Mutating a nanobody against a RatA family toxin

The target was a RatA family toxin of a type II toxin-antitoxin system from a Gammaproteobacteria bacterium, possibly a single domain of the protein. The site lay across its beta strands, where charged and polar side chains surround a few hydrophobic ones.

Target sequence: MEYFEKTINIDEPVENIYSVIANINHYPDFLPYCISTTIMSIDNDIITARINFDFYRMKISICTKNKNTKNESIQMKLIDGPFSKFNAVWLFSETTSSSTQIKYSMEFTVLNPLIALLIKKNINTFIEKFIEAFRRQIKSQRN

Starting nanobody, 113 residues: EVQLVESGGGVVQPGGSLRLSCVASRIVSDFNLMAWYRQTPGNQRDWLATISDEGLTTYADSVKGRFTVSRDNAKNTVYLQMNSLRPEDTALYYCRDFRNGYWGQGTLVTVSS

A model of the two together, with the target as the first chain:
């Protein structure tokens, strides 16, 4: 069982941040390593989506079921992927009317030991690149 | 409508411990994200800890290592174990159900010598 947690502070209103992170359809346009996304179904605030990544030597496809609570949280649960367990939570908290704290937490267990080693060695680098890409995208949606 | 009832608050000396409970009126077994907050007069509610229905926990830096959130889904109950309590932990403590946006009524914790 691997666990990851990150706190991110962004000088943007929560709705600007949430709208970018929750919009999985646009991930291939800006998120590094993301090749494609497919929305499999939408049932009210529950979205089933497949996200395909290419991490150089390794292709990963993950299908998740996501519960969106507008401007507050995104909960992610595994449907299908290279994991025996995967859960993640995005928490959004306004610190002021123009600034937001994001708490991201994730737990997972990878089925293939070689994939697990690769993820463990590189997860911090991948997450930092994802954060930077999200920061840029959120800023670009501003006026 | 889901009702949330917090209990377990009281008066405790610095360094003491309390265990708070939050009982939900309805079983919430899928995508149930529960959280604990606290509030002092004239201030916003401060987030403390969150627990998912899968048991994934997250803590605010101010309470990490001192507070532990847990749940018993069979009892529709979420717990907050508070250890090494300090006077600044004095507050009205609330639980919250993110699935439906409901808040509990709160339970008062007073830490004083």
């Amino acid at each position: 069982m691997e666990y990851f947690e990150k706190t991110i502070n962004i000088d943007e209103p929560v709705e600007n941040i949430y709208s970018v992170i929750a919009n999985i359809n646009h991930y291939p346009d800006f998120l590094p390593y993301c090749i494609s996304t497919t929305i499999m179904s939408i049932d009210n605030d529950i979205i089933t989506a497949r996200i395909n990544f290419d991490f150089y030597r390794m292709k990963i496809s993950i299908c998740t079921k996501n519960k969106n609570t507008k401007n507050e949280s995104i909960q992610m649960k595994l449907i299908d992927g290279p994991f025996s367990k995967f859960n993640a939570v995005w928490l959004f908290s306004e610190t002021t009317s123009s600034s937001t704290q994001i708490k991201y937490s994730m737990e997972f267990t990878v089925l293939n030991p070689l994939i697990a080693l690769l993820i463990k060695k590189n997860i911090n680098t991948f997450i930092e690149k994802f954060i930077e890409a999200f920061r840029r995208q959120i800023k670009s949606q501003r006026n | 409508e889901v009702q949330l009832v917090e209990s377990g608050g009281g008066v405790v000396q610095p360094g003491g411990s309390l265990r708070l409970s939050c009982v939900a009126s309805r079983i919430v077994s899928d995508f149930n994200l529960m959280a604990w907050y606290r509030q002092t007069p004239g201030n916003q509610r401060d987030w403390l800890a969150t627990i998912s229905d899968e048991g994934l926990t997250t803590y605010a830096d101010s309470v990490k290592g001192r507070f532990t959130v847990s749940r018993d889904n069979a009892k529709n109950t979420v717990y907050l174990q508070m250890n090494s309590l300090r006077p600044e932990d004095t507050a009205l403590y609330y639980c919250r159900d993110f699935r439906n946006g409901y808040w509990g009524q709160g339970t008062l914790v007073t830490v004083s010598s």

All structures and binding outcomes described here were computed, and none was measured. Numbering is sequential along each chain and follows no antibody scheme. A script chose the mutations, applying each trial to the best design so far, called the baseline.

Trial 1 changed the binder's aspartate 30 to tyrosine, serine 52 to tyrosine, threonine 57 to methionine and threonine 58 to alanine, for a large predicted loss. In CDR1, Asp30 had formed a salt bridge with target Lys77. In CDR2, Ser52 had grazed target Val89, while Thr57 and Thr58 had hydrogen bonded to target Tyr3 and Ser105. The variant could not be placed reliably, and no single mutation could be blamed.

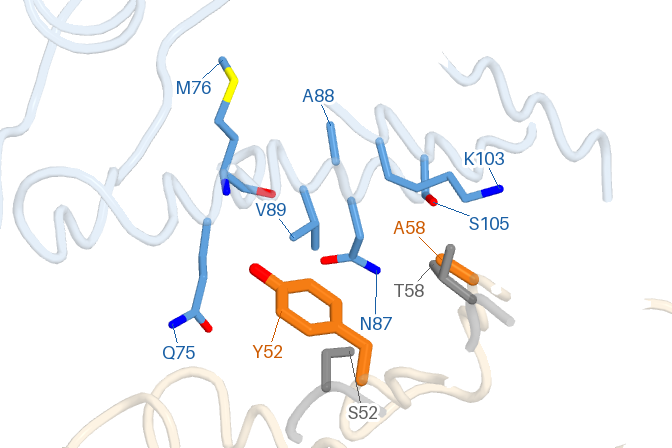
Threonine 58 to alanine and serine 52 to tyrosine near target Val89, Lys103 and Ser105, with old side chains gray, new ones orange and target residues blue. In every panel, a dashed line is a polar contact in that particular model; the discussion ignores those that don't recur across predictions.

Trial 2, asparagine 100 to aspartate in CDR3, was predicted to bind better. Neither side chain held a steady contact with the target. Binder Thr58 newly rested against target Leu91, but the contacts did not clearly explain the gain. Asp100 entered the baseline.

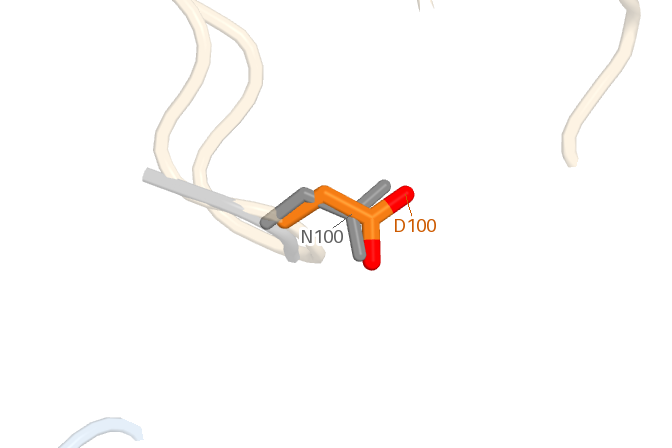
Asparagine 100 to aspartate, with no target residue near enough to draw.

Trial 3 combined leucine 33 to aspartate, glutamate 54 to tryptophan, leucine 56 to arginine and tyrosine 59 to methionine. Predicted binding was much weaker, with no dependable pose. Leu33 in CDR1 and Leu56 in CDR2 had both covered target Val89, Glu54 had paired with target Lys77, and Tyr59 had made a backbone hydrogen bond to target Lys103. Placing charges over the valine may have contributed. The baseline was kept.

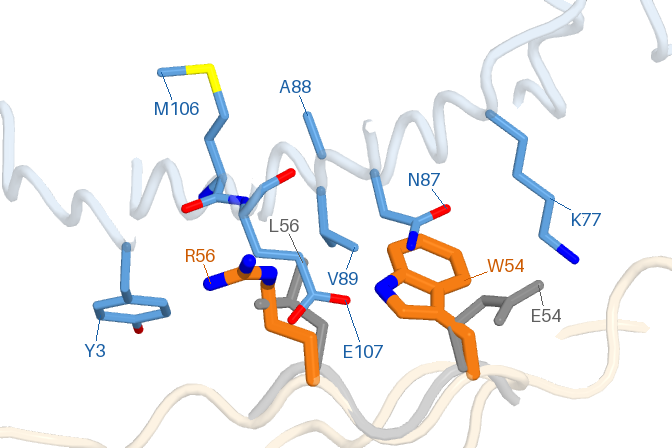
Leucine 56 to arginine and glutamate 54 to tryptophan, overlaid on the earlier pose near target Lys77, Asn87 and Val89.

In trial 4, phenylalanine 31 to threonine, serine 52 to lysine, phenylalanine 98 to tryptophan and arginine 99 to glutamate were together predicted to be very harmful. Binder Phe31 had lain against target Lys65, Asn66, Lys67, Gln75 and Lys77, and CDR3's Phe98 against target Glu72 and Ser73. Threonine probably could not cover as much surface as a ring, but without a trustworthy pose the cause stayed open. The set was dropped.

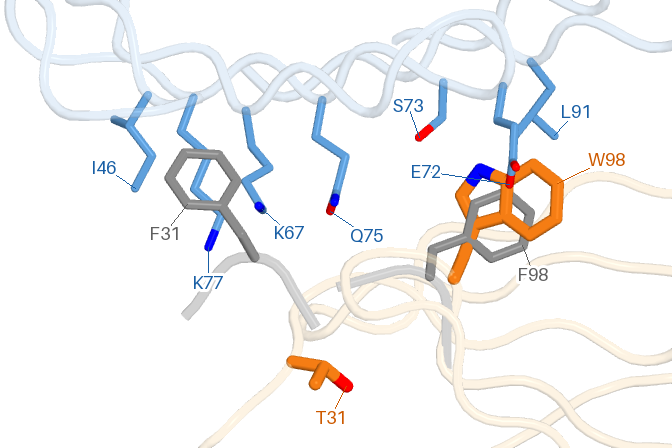
Phenylalanine 98 to tryptophan and phenylalanine 31 to threonine, overlaid on the earlier pose near target Lys67, Ser73 and Gln75.

Trial 5 changed only leucine 56 to isoleucine, and predicted affinity was much lower. Isoleucine kept target Asn87, Ala88, Val89 and Glu107 but lost Tyr3, Ser105 and Met106. The two residues differ in where they branch, so shape appeared to matter in this version of the loop. Leu56 stayed.

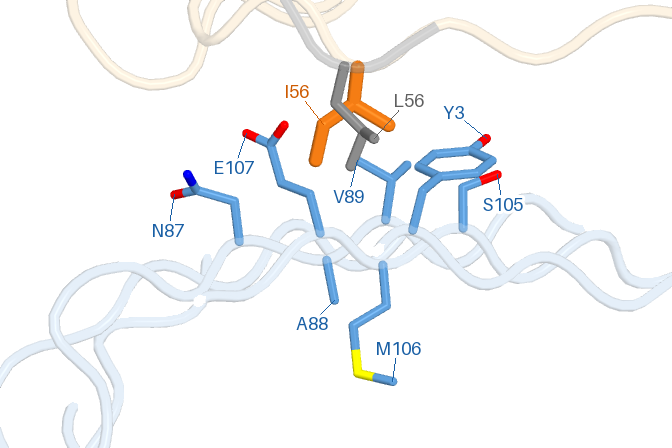
Leucine 56 to isoleucine among target Tyr3, Val89, Met106 and Glu107.

Trial 6, arginine 99 to lysine, left predicted binding about the same. Both positive side chains only brushed target Lys67. Elsewhere, binder Asp30 gained a salt bridge to target Lys65, while binder Lys64 came near the like charge of target Lys103. The mutation was not adopted.

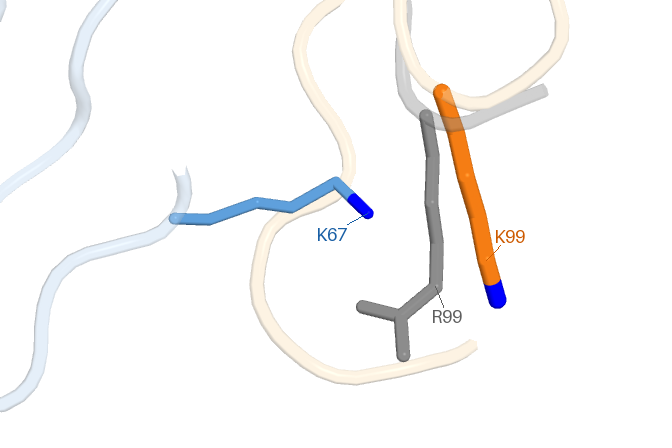
Arginine 99 to lysine beside target Lys67.

In trial 7, leucine 33 to methionine was predicted to be harmless, with no gain. Methionine met target Gln75 and Val89 as leucine had, suggesting that a similar nonpolar chain could serve. Binder Asp30 again paired with target Lys65. The baseline did not change.

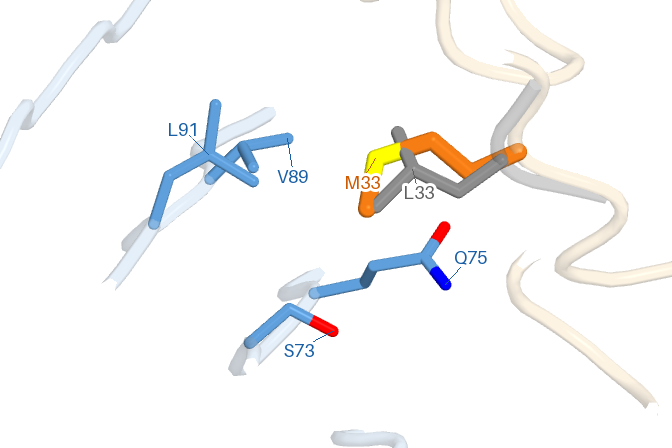
Leucine 33 to methionine near target Gln75 and Val89.

Trial 8 changed leucine 33 to isoleucine, glutamate 54 to serine, threonine 57 to lysine and threonine 58 to phenylalanine, and predicted affinity held level. Binder Phe58 gave up a hydrogen bond but spread over target Val89, Leu91, Lys103, Tyr104 and Ser105. Meanwhile, Ile33 lost target Val89, Lys57 lacked the bond to target Tyr3, and salt bridges to target Lys77 and Lys103 disappeared. Gains and losses may have cancelled, and nothing was carried forward.

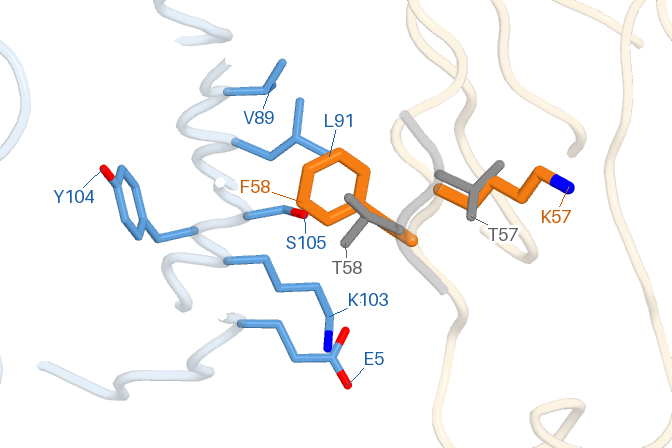
Threonine 58 to phenylalanine and threonine 57 to lysine near target Val89, Leu91 and Lys103.

Trial 9, leucine 33 to asparagine, brought a large predicted loss and was discarded. Leucine had sat against target Gln75 and Val89, whereas the variant found no reliable placement. Asparagine is close to leucine in size, so polarity was the likelier problem.

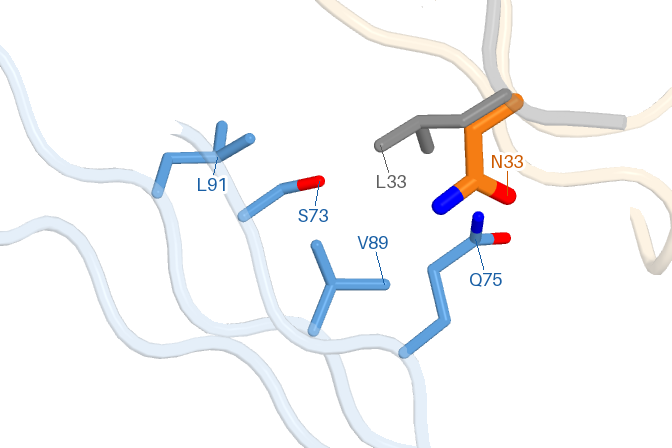
Leucine 33 to asparagine, overlaid on the earlier pose near target Gln75 and Val89.

Trial 10 changed threonine 58 to isoleucine, and predicted binding was stronger. The hydrogen bond to target Ser105 became a packing contact, and the side chain reached target Val89 while keeping Leu91 and Lys103. Covering this hydrophobic patch seemed worth more than the hydroxyl's bond. Ile58 joined Asp100 in the baseline.

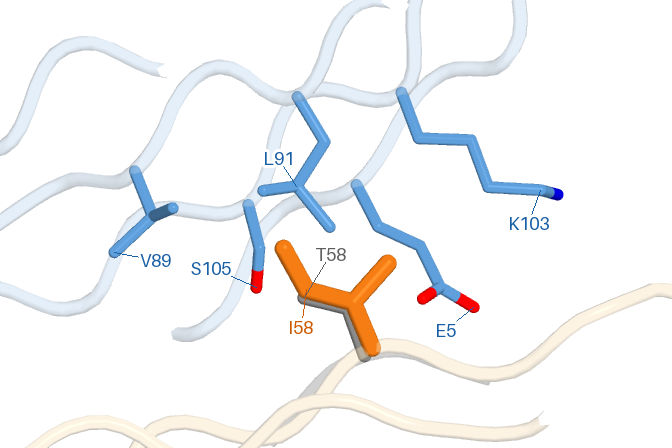
Threonine 58 to isoleucine with target Val89, Leu91, Lys103 and Ser105.

With leucine 33 to arginine, the trial 11 variant was predicted to bind far worse. Leucine's contacts with target Gln75 and Val89 gave way to an uncertain pose. A long, charged side chain probably suited the valine poorly, consistent with a nonpolar preference here. Leu33 remained.

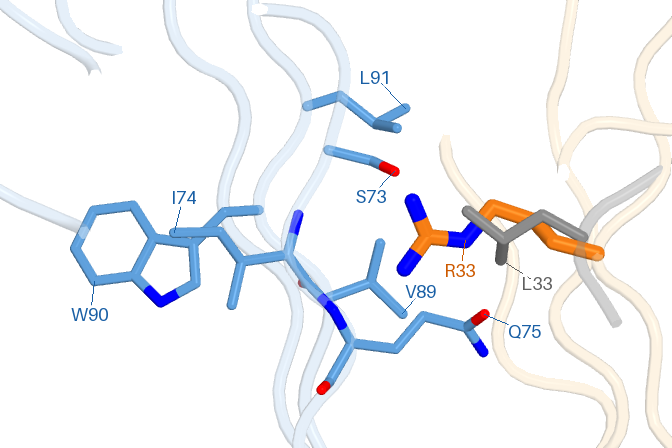
Leucine 33 to arginine, overlaid on the earlier pose near target Gln75, Val89 and Leu91.

Trial 12, arginine 99 to serine, was predicted to be neutral and was not kept. Arginine had no stable contact in this baseline, and serine only skimmed target Lys67, suggesting a peripheral position. Binder Tyr59 lost its backbone hydrogen bond to target Lys103 without evident cost.

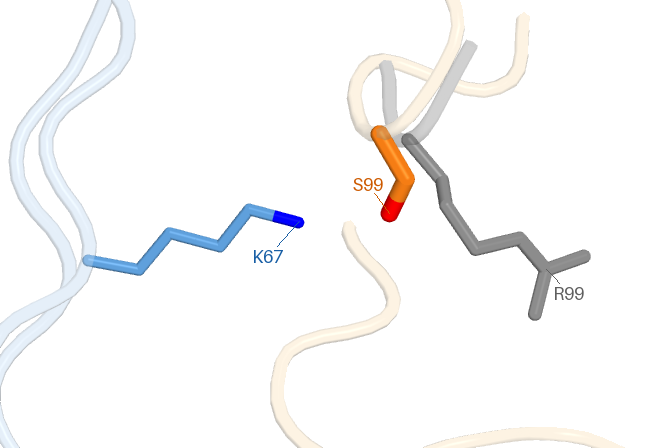
Arginine 99 to serine beside target Lys67.

Trial 13 combined serine 29 to aspartate, glutamate 54 to serine, leucine 56 to isoleucine and phenylalanine 98 to tyrosine, for a predicted gain. Binder Tyr98 settled against target Glu72, Ser73 and Leu91, which phenylalanine had only grazed in the baseline. Binder Asn32 and Asp53 gained hydrogen bonds to target Gln75, while position 29 still made no steady contact. Ser54 kept target Asn87 but lost the Lys77 salt bridge, and Thr57 lost its bond to target Tyr3. Ile56 showed the same reduced contacts as in trial 5, so its companions apparently offset or accommodated it, though none could be credited alone. All four entered the baseline.

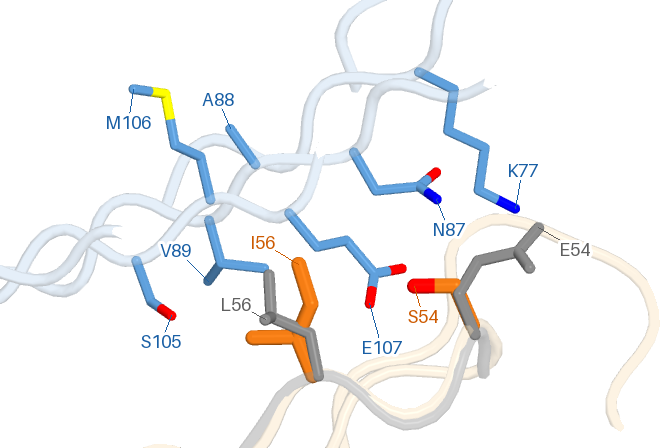
Leucine 56 to isoleucine and glutamate 54 to serine near target Lys77, Asn87, Val89 and Glu107.

In trial 14, threonine 57 to lysine made little difference to predicted affinity. Threonine had lightly touched target Ser105 and lysine found no lasting partner, so this side chain seemed to contribute little. Thr57 was retained.

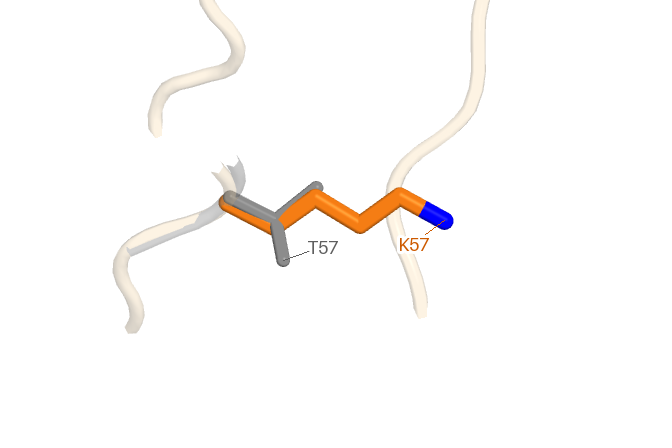
Threonine 57 to lysine, with no target residue near enough to draw.

Trial 15, phenylalanine 31 to leucine, was predicted to bind about equally well. Leucine kept target Lys65, Lys67 and Gln75, lost Asn66 and Lys77, and added Ile46. Binder Asp30 also paired with target Lys65, and Tyr59 lost its bond to target Lys103. A nonpolar chain could apparently replace the ring, but the baseline stood.

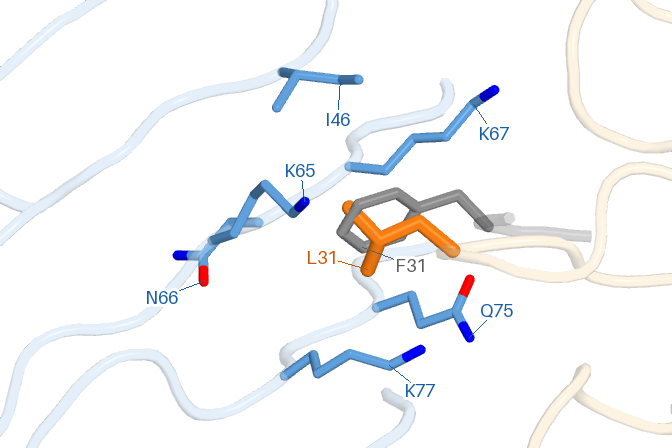
Phenylalanine 31 to leucine among target Ile46, Lys65, Lys67 and Gln75.

Trial 16 changed aspartate 29 to phenylalanine, serine 52 to leucine, isoleucine 56 to leucine and arginine 99 to lysine. Predicted binding was far weaker. Binder Leu52 pressed against target Gln75 and Val89, which serine had scarcely reached, and binder Asn32 lost its bond to that glutamine. The restored Leu56 met target Tyr3, Ser105 and Glu107 but left Asn87, Ala88 and Val89. Bulk at position 52 may have displaced the loop, although that mutation was never tested alone. The set was rejected.

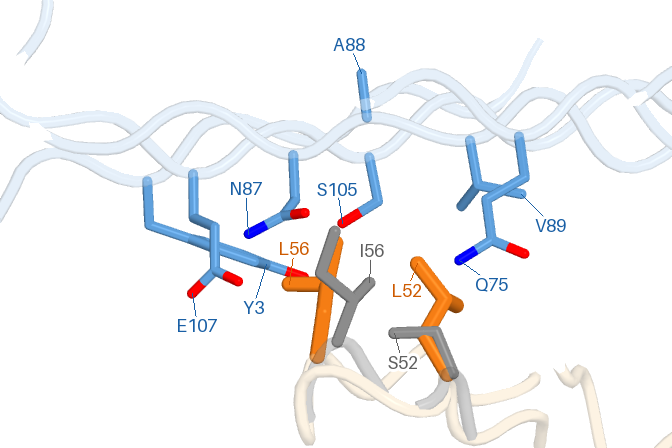
Isoleucine 56 to leucine and serine 52 to leucine near target Tyr3, Gln75, Val89 and Glu107.

Trial 17, isoleucine 56 to valine, was predicted to be harmful. The shorter side chain traded target Ala88 for Ser105. Binder Asn32 and Asp53 lost their bonds to target Gln75, and Tyr98 left target Ser73. New polar contacts from binder Asp30, Phe31 and Thr57 apparently did not compensate, and Ile56 stayed.

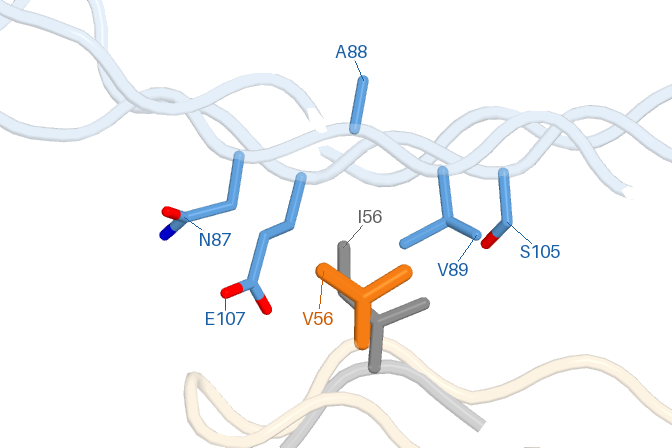
Isoleucine 56 to valine with target Asn87, Ala88, Val89, Ser105 and Glu107.

The best design came from trial 13. It carried Asp29, Ser54, Ile56, Ile58, Tyr98 and Asp100, had a confidently modelled interface, and was predicted to bind far better than the start.

Final sequence: EVQLVESGGGVVQPGGSLRLSCVASRIVDDFNLMAWYRQTPGNQRDWLATISDSGITIYADSVKGRFTVSRDNAKNTVYLQMNSLRPEDTALYYCRDYRDGYWGQGTLVTVSS

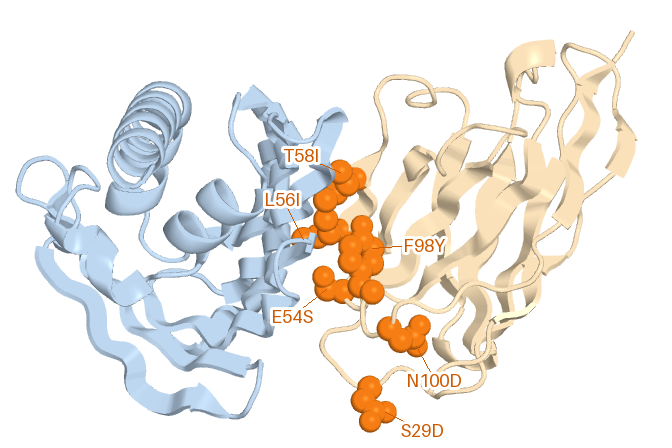
The final complex, with the target pale blue, the binder pale orange and side chains that differ from the start as orange spheres.

The predictions favored nonpolar cover over target Val89 and Leu91, with leucine or methionine at binder position 33 and isoleucine at 58, supported by Trp47, Thr50 and Tyr98. Position 56 was sensitive to shape and context: leucine beat isoleucine in an earlier baseline, while the best design held isoleucine, which beat valine. Position 31 accepted phenylalanine or leucine.

Around that center, the favored design hydrogen bonded to target Gln75 and matched the target's charges: binder Asp30 and Asp53 with target Lys77, Asp61 with target Lys103, Lys64 with target Glu5, and Arg96 with target Glu72. Binder positions 57 and 99 tolerated the single mutations tried. The predictions argued against polar or charged residues at 33, a shorter side chain at 56 and, less certainly, bulk at 52, which appeared only in combinations, each a large predicted loss.